Design review of a minibinder against a YCII-related domain-containing protein

A tryptophan on a helix marked the middle of the binding site on the target, a YCII-related domain-containing protein from Flavobacteriaceae. Beside it lay a glutamine, several hydrophobic side chains and a glycine-rich strand. All structures and outcomes here were computed by comparing predicted complexes, and none was measured.

Target sequence: MKEFMFLFRGDNEVWDSKSPEEQQKHMQEWQKWIGEMAQQEKFVGGERLYSHGNTIHPGGTKVTDRPLTEGKELVGGYLVIKANNLGEATEMAKDCPALQWDSYVEVREVWPES

Starting binder, 77 residues: PRRLTPEERARALELAQQIVEAFAQGAADDPRIRAVIAEFLRIVSQGGAEEDPRIRRVLEALQFMSHLYPWLRKYFQ

Computed backbone of the complex, before any changes:
Amino acid sequence: MKEFMFLFRGDNEVWDSKSPEEQQKHMQEWQKWIGEMAQQEKFVGGERLYSHGNTIHPGGTKVTDRPLTEGKELVGGYLVIKANNLGEATEMAKDCPALQWDSYVEVREVWPES
Amino acid sequence: PRRLTPEERARALELAQQIVEAFAQGAADDPRIRAVIAEFLRIVSQGGAEEDPRIRRVLEALQFMSHLYPWLRKYFQ
Repeated sequence: MKEFMFLFRGDNEVWDSKSPEEQQKHMQEWQKWIGEMAQQEKFVGGERLYSHGNTIHPGGTKVTDRPLTEGKELVGGYLVIKANNLGEATEMAKDCPALQWDSYVEVREVWPES
Repeated sequence: PRRLTPEERARALELAQQIVEAFAQGAADDPRIRAVIAEFLRIVSQGGAEEDPRIRRVLEALQFMSHLYPWLRKYFQ
């Protein structure tokens, strides 16, 4: 199988606007989605990212103390999964709970290991 | 990095399967499952998880979920 990266993009403020009950239900949906992929041996790994960071500009001498993108384009996390092709990976991504919370999932194929 | 003994690996795999099954059912907050997760993390905390994809996969899933579960967060700094 090939590997695909899901890039989670969007404004994290939506999470903070939800009730504790809504947050708990959302966490359970993440458990189920991750668990189902892991049962099928399709889950590889992933991380959540803080919204802060630095950008080193071309040439390497200029640094700004923020990510390159903001708002709905800001990457807040990623997963790596296994799928046979981009179409299958895209169908897997449609079940992502983040899509219910004004977030985007960008699906990109990972270069194979050399 | 320290490798797991055969006994530690067998135990970690047993616990890993219970964790994955609980995640698929949305039951990771059950006190019994939290204890299973804690024991799994204790066994693999010294290294060795990278040697078995089945163990590594579960460790990665727990790391990802730790941002949503404060009690789990303390195992990942």

The binder's first helix and the loop after it lay along the target helix bearing Trp30 and Gln31, while its third helix spanned that helix and the target strand around Gly46. Each step was made on, and compared with, the best design so far, called the reference.

Step 1 combined p.Phe23Val and p.Leu68Asn. Binder Phe23, in the first helix, rested on target Gln31 and shared a backbone hydrogen bond with Lys32. Binder Leu68, in the third, touched target Trp15, Met27 and Trp30. Carrying both mutations, the modelled complex appeared far less stable than the reference. The binder could not be placed reliably. Lost hydrophobic surface was a plausible cause, though the two effects could not be separated.

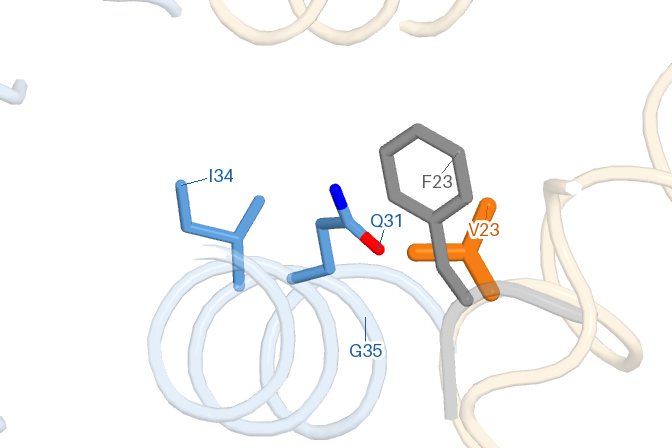
The p.Phe23Val site with target Gln31, Ile34 and Gly35, showing the old side chain in gray, the new one in orange and target residues in blue. Only one of the repeated predictions is pictured each time, with dashes for its possible hydrogen bonds; a bond that most other predictions lack is treated as absent in the text.

Step 2 made p.Ala24His in the first helix, where the alanine lay against target Gly35 and Gln39. Grafting it onto the reference loosened the predicted grip on the target. The histidine kept those neighbours, reached target Glu36 and hydrogen-bonded to Gln39. These gains did not explain the decline, although a rigid ring may have fitted awkwardly between the helices.

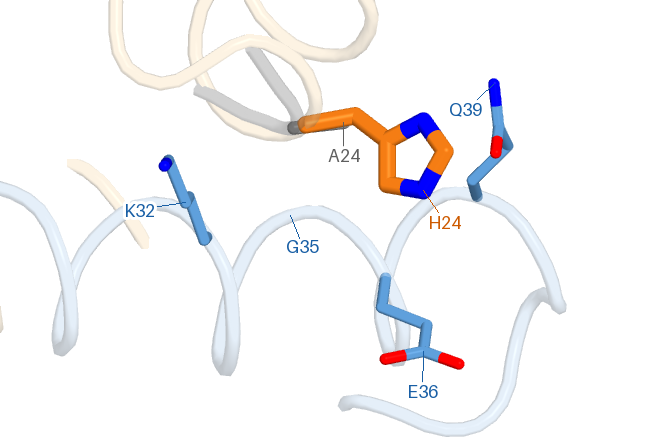
The p.Ala24His site with target Lys32, Gly35, Glu36 and Gln39.

Step 3 made p.Phe64Tyr in the third helix, where the ring sat among target Trp30, Ile34, Gly46, Glu47 and Leu79. The short version: likely worse binding, as modelled. Tyrosine kept these contacts and added target Arg48, while binder Leu68 left target Trp15. Burying a hydroxyl in a largely nonpolar pocket probably carried a cost.

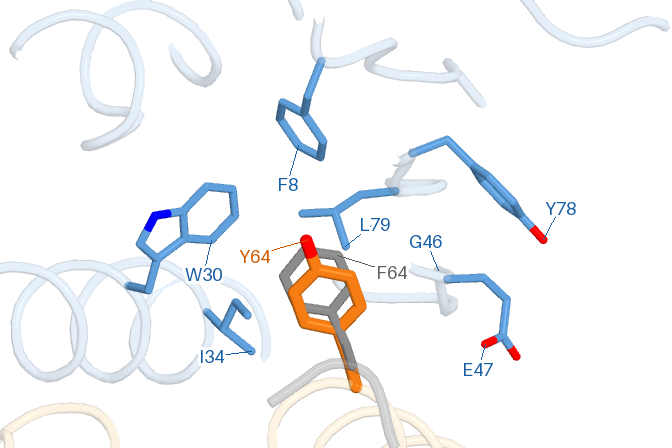
The p.Phe64Tyr site with target Phe8, Trp30, Ile34, Tyr78 and Leu79.

Step 4 paired p.Asp29Asn with p.Met65Tyr. The loop aspartate had hydrogen-bonded to target Gln24, and the third-helix methionine had lain across target Trp30 and Gln31. With this pair, the computed complex looked much less stable than the reference. No dependable arrangement emerged. A ring in place of the flexible methionine may have crowded the target helix, but neither mutation was tried alone.

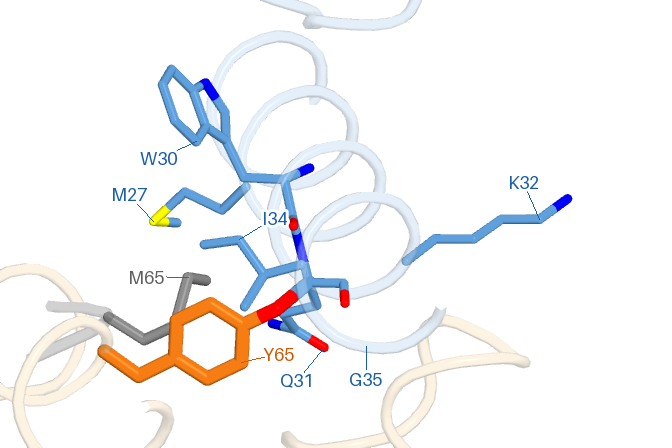
The p.Met65Tyr site with target Met27, Trp30, Gln31 and Ile34.

Step 5 made p.Met65Arg, replacing the same methionine over target Trp30 and Gln31. Adding it to the reference greatly weakened the predicted grip. The binder's position became uncertain, probably because a charged group was poorly tolerated against this mostly hydrophobic patch.

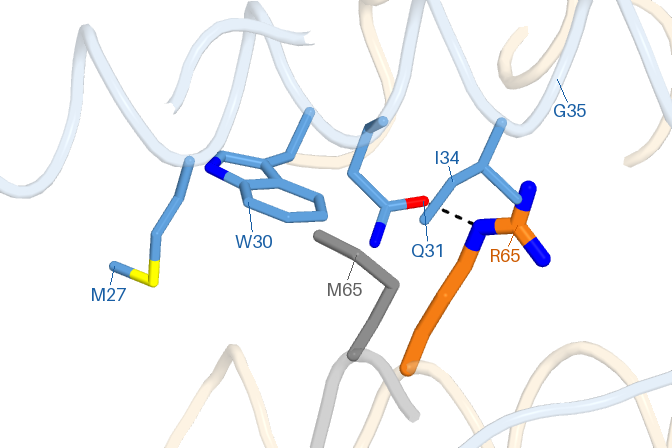
The p.Met65Arg site with target Met27, Trp30, Gln31 and Ile34.

Step 6 introduced p.Glu60Tyr and p.Ala61Tyr in the third helix. The glutamate had sat near the like charge of target Glu47, and the alanine against target Phe43. In short, far worse binding was predicted. There was no trustworthy geometry to inspect, but the adjacent rings may have needed more room than the site offered.

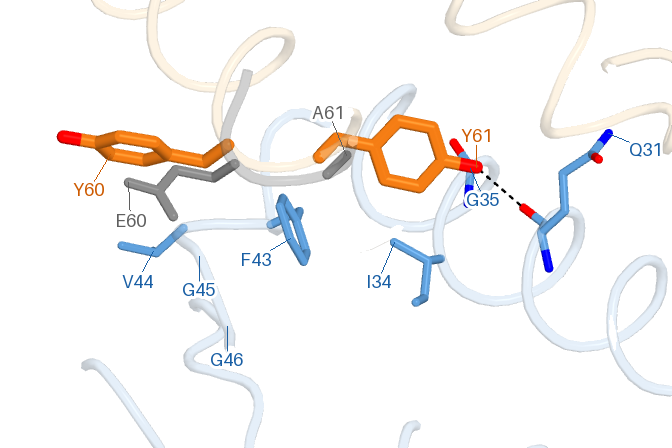
The p.Glu60Tyr and p.Ala61Tyr sites with target Ile34, Phe43, Val44 and Gly45.

Step 7 made p.Ala28Asn in the loop, where the alanine touched target Gln31 and hydrogen-bonded to it through the backbone. Carrying the asparagine, the modelled complex appeared less stable than the reference. The new residue still touched Gln31 but bonded to target Gln28 instead. Binder Phe23 lost its backbone bond to target Lys32, and binder Ala24 traded target Gln39 for Glu36, suggesting an unfavourable shift of the first helix.

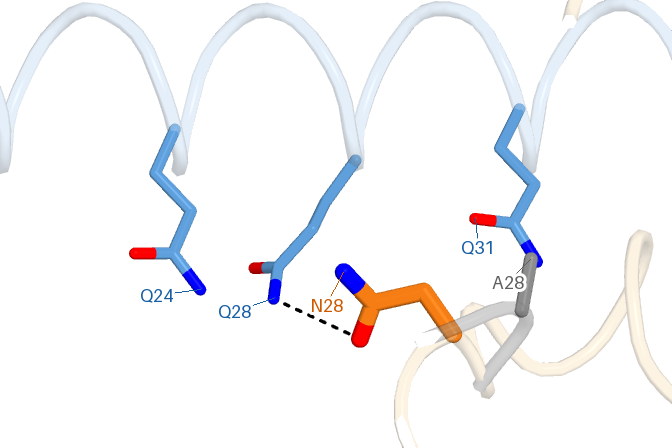
The p.Ala28Asn site with target Gln24, Gln28 and Gln31.

Step 8 combined p.Asp29Lys and p.Glu60Gly, replacing the acids beside target Gln24 and Glu47, respectively. Grafting them onto the reference sharply loosened its computed grip. No reliable placement was found. Glycine may have destabilized the third helix, or the reversed charge may have disturbed the loop.

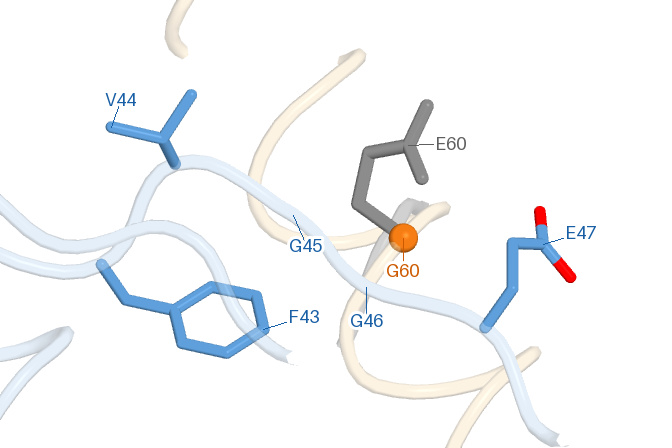
The p.Glu60Gly site with target Phe43, Val44, Gly45, Gly46 and Glu47.

Step 9 made p.Leu68Gln, at the leucine that met target Trp15, Met27 and Trp30. The short version: likely no change in predicted binding, so the reference stayed. Glutamine exchanged target Trp30 for Arg48, while binder Phe64 gained target Arg48 and binder Met65 gained target Ile34. The position apparently accepted a polar side chain of this length.

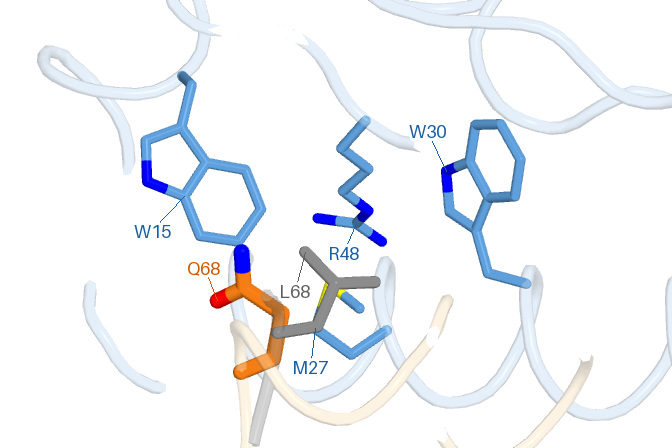
The p.Leu68Gln site with target Trp15, Met27, Trp30 and Arg48.

Step 10 placed p.Ala24Trp where the alanine faced target Gly35 and Gln39. With tryptophan there, the predicted complex appeared less stable than the reference. Its geometry was uncertain, but together with the histidine result it suggested that aromatic rings suited this spot poorly.

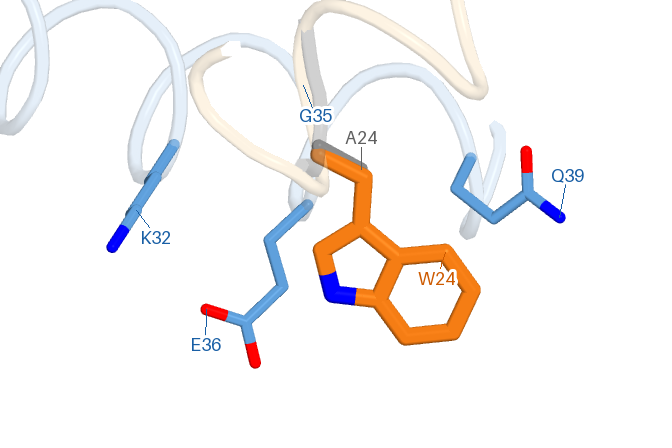
The p.Ala24Trp site with target Lys32, Gly35, Glu36 and Gln39.

Step 11 joined p.Gly26Asp to p.Arg57Asn. The loop glycine had only grazed target Gln28, Gln31 and Lys32, as the third-helix arginine had target Ala38, Glu41 and Phe43. Putting both into the reference weakened its expected grip. Binder Asn57 brushed target Phe43 and Val44. Binder Asp26 hydrogen-bonded to target Gln31, which lost its bonds to the backbone of binder Ala27 and Ala28. That exchange may have been a poor one, though either mutation could have contributed.

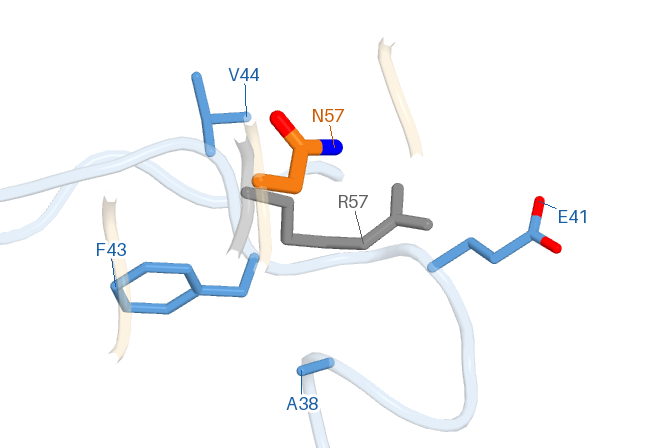
The p.Arg57Asn site with target Ala38, Glu41, Phe43 and Val44.

Step 12 introduced p.Ala61Glu and p.His67Glu, at third-helix residues that leaned on target Phe43 and Arg48, respectively. In brief, much worse binding was expected. The binder had no well-defined position. A carboxylate buried beside target Phe43, or repulsion from target Glu47, could have been responsible.

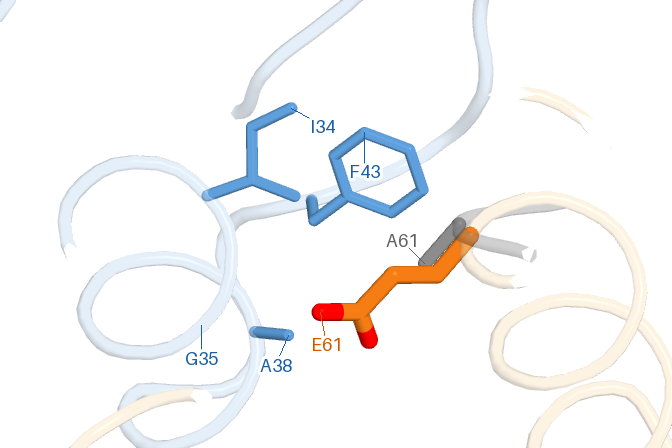
The p.Ala61Glu site with target Ile34, Gly35, Ala38 and Phe43.

Step 13 made p.Asp29Ser, at the loop residue that hydrogen-bonded to target Gln24. Carrying serine, the modelled complex appeared about as stable as the reference, which was retained. Serine made no lasting contact, and binder Leu68 lost target Trp15, so neither that contact nor the hydrogen bond seemed essential.

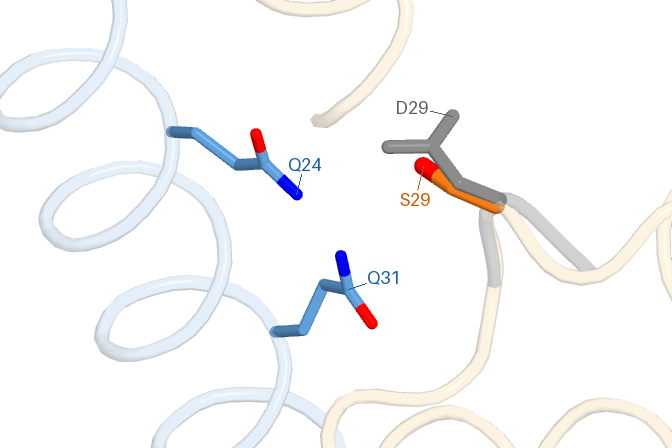
The p.Asp29Ser site with target Gln24 and Gln31.

Step 14 made p.Gln63Arg in the third helix, where the glutamine scarcely reached target Glu47. Grafting it onto the reference improved the predicted grip, and this variant became the reference. Arginine also made only glancing contact, and binder Leu68 lost target Trp15. Packing did not explain the gain, but attraction between the new positive charge and target Glu47 may have.

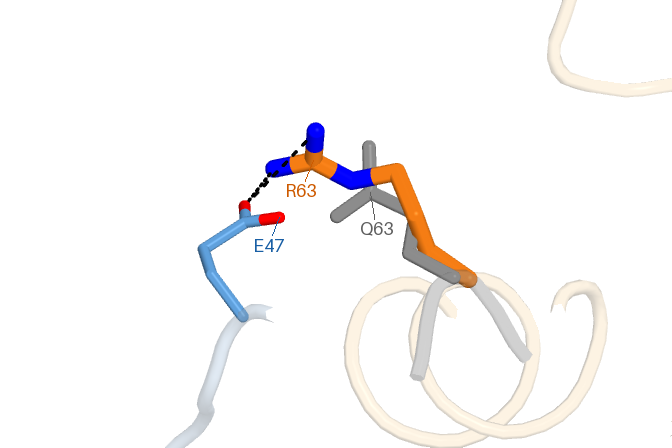
The p.Gln63Arg site with target Glu47.

Step 15 made p.Tyr69Met in the loop after the third helix. The tyrosine had rested on target Met27 and Gln31, hydrogen-bonding to the Met27 backbone and to Gln31. The short version: likely far better binding, as computed. This design, which kept Arg63, became the reference. The new methionine touched only target Met27, which binder Leu68 no longer reached, and binder Asp29 gained a hydrogen bond to target Gln31. A slim, flexible side chain probably fitted better than the ring, despite the bonds given up.

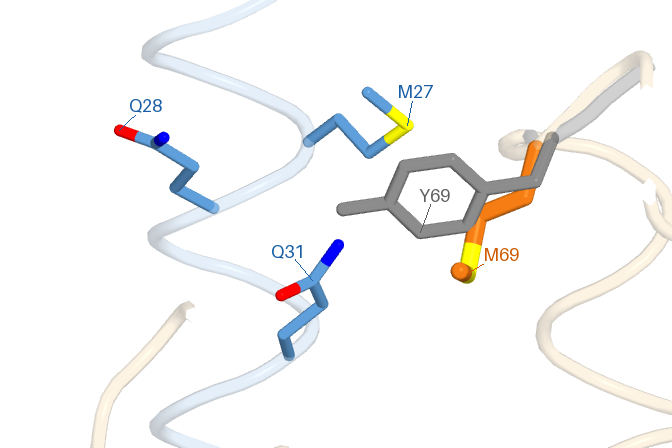
The p.Tyr69Met site with target Met27, Gln28 and Gln31.

Step 16 made p.Met65Leu, at the methionine covering target Trp30 and Gln31. With leucine, the computed complex looked less stable than the reference. Leucine added target Ile34, but several interactions disappeared: binder Ala24 with target Gln39, binder Asp29 with target Gln31, and a salt bridge that binder Arg63 by then made with target Glu47. The branched side chain may have altered how the binder sat.

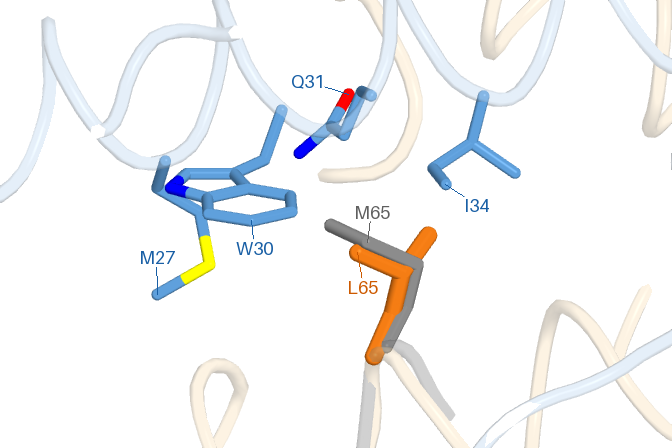
The p.Met65Leu site with target Met27, Trp30, Gln31 and Ile34.

Step 17 made p.Arg42Glu in the second helix, where the arginine had no persistent contact with the target. Adding it to the reference left the predicted grip essentially unchanged, and it was not kept. The glutamate also stayed clear of the target, which probably explained the tolerance. Binder Asp29 lost its bond to target Gln31 at no evident cost.

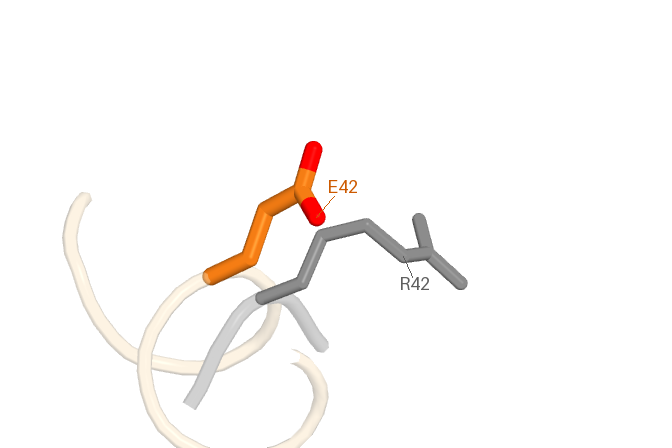
The p.Arg42Glu site, with no target residue near enough to be drawn.

Step 18 made p.Asp29His, where the reference's aspartate hydrogen-bonded to target Gln24 and Gln31. In short, worse binding was predicted. Histidine only skimmed target Gln24 and Gln28. Each bond had been lost harmlessly before, so the ring's bulk, or losing both together, was a likelier cause than either loss alone.

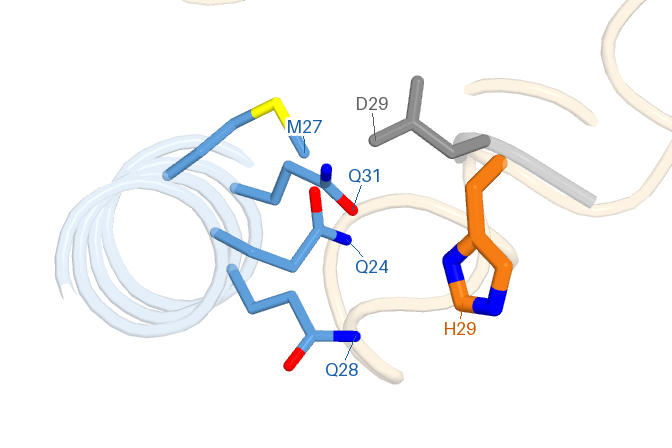
The p.Asp29His site with target Gln24, Met27, Gln28 and Gln31.

Step 19 combined p.Ala24Leu and p.Arg57Ile. The alanine had touched target Gly35 and Gln39, and the arginine lay near the like charge of target Lys82. Carrying both, the modelled complex appeared more stable than the reference, and both were kept. Binder Leu24 settled on target Gly35 and Glu36, and binder Ile57 on target Ala38 and Glu41. Binder Phe23 gained target Gly35, and target Glu47 exchanged its salt bridge with binder Arg63 for a hydrogen bond with binder His67. Added nonpolar packing and relief of repulsion were plausible reasons, but the credit belonged to the pair.

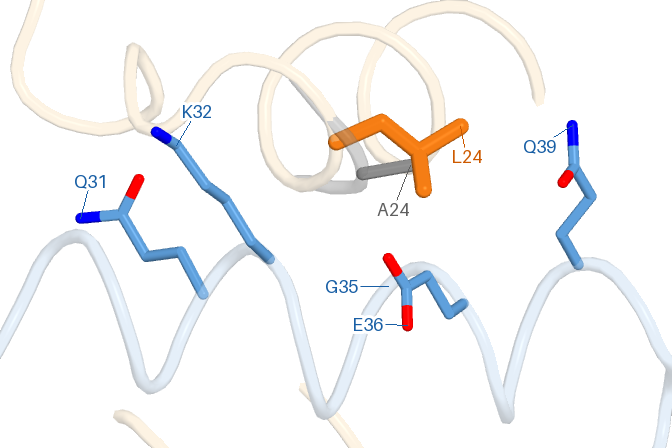
The p.Ala24Leu site with target Gln31, Lys32, Gly35, Glu36 and Gln39.

The best design overall carried p.Ala24Leu, p.Arg57Ile, p.Gln63Arg and p.Tyr69Met. Its interface was modelled with confidence, and it was predicted to bind far better than the start.

Final binder: PRRLTPEERARALELAQQIVEAFLQGAADDPRIRAVIAEFLRIVSQGGAEEDPRIRIVLEALRFMSHLMPWLRKYFQ

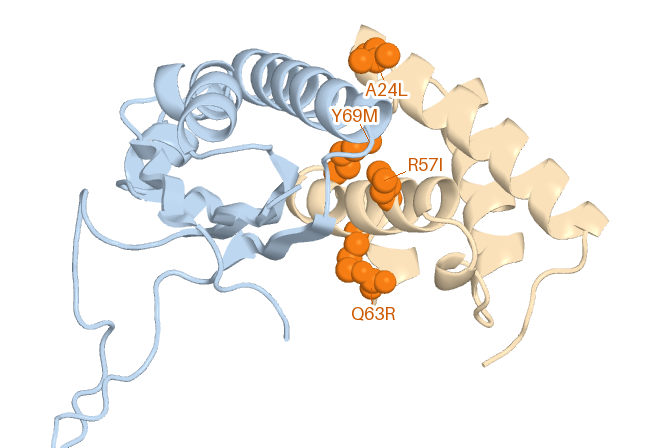
The whole final complex, with the target pale blue, the binder pale orange and the side chains that differ from the start as orange spheres.

The predictions favoured a hydrophobic centre on the binder's third helix. Binder Phe64 filled the pocket lined by target Phe8, Trp30, Ile34, Phe43 and Leu79, and did better without a hydroxyl. Flexible methionines were preferred at binder position 65, over target Trp30 and Gln31, and at 69, against target Met27. Alanine remained the safest choice at 61, although its replacements were tested only in pairs.

Around that centre, the favoured designs held target Gln31 with binder Phe23 and the backbone of binder Ala27 and Ala28. They benefited from arginine at 63, near target Glu47, and from aliphatic side chains at 24 and 57 taken together. Serine at 29, glutamate at 42 and glutamine at 68 were tolerated. The binder changes that the predictions argued against were aromatic rings at 24, asparagine at 28, histidine at 29, leucine at 65 and, most strongly among single mutations, a charged arginine at 65.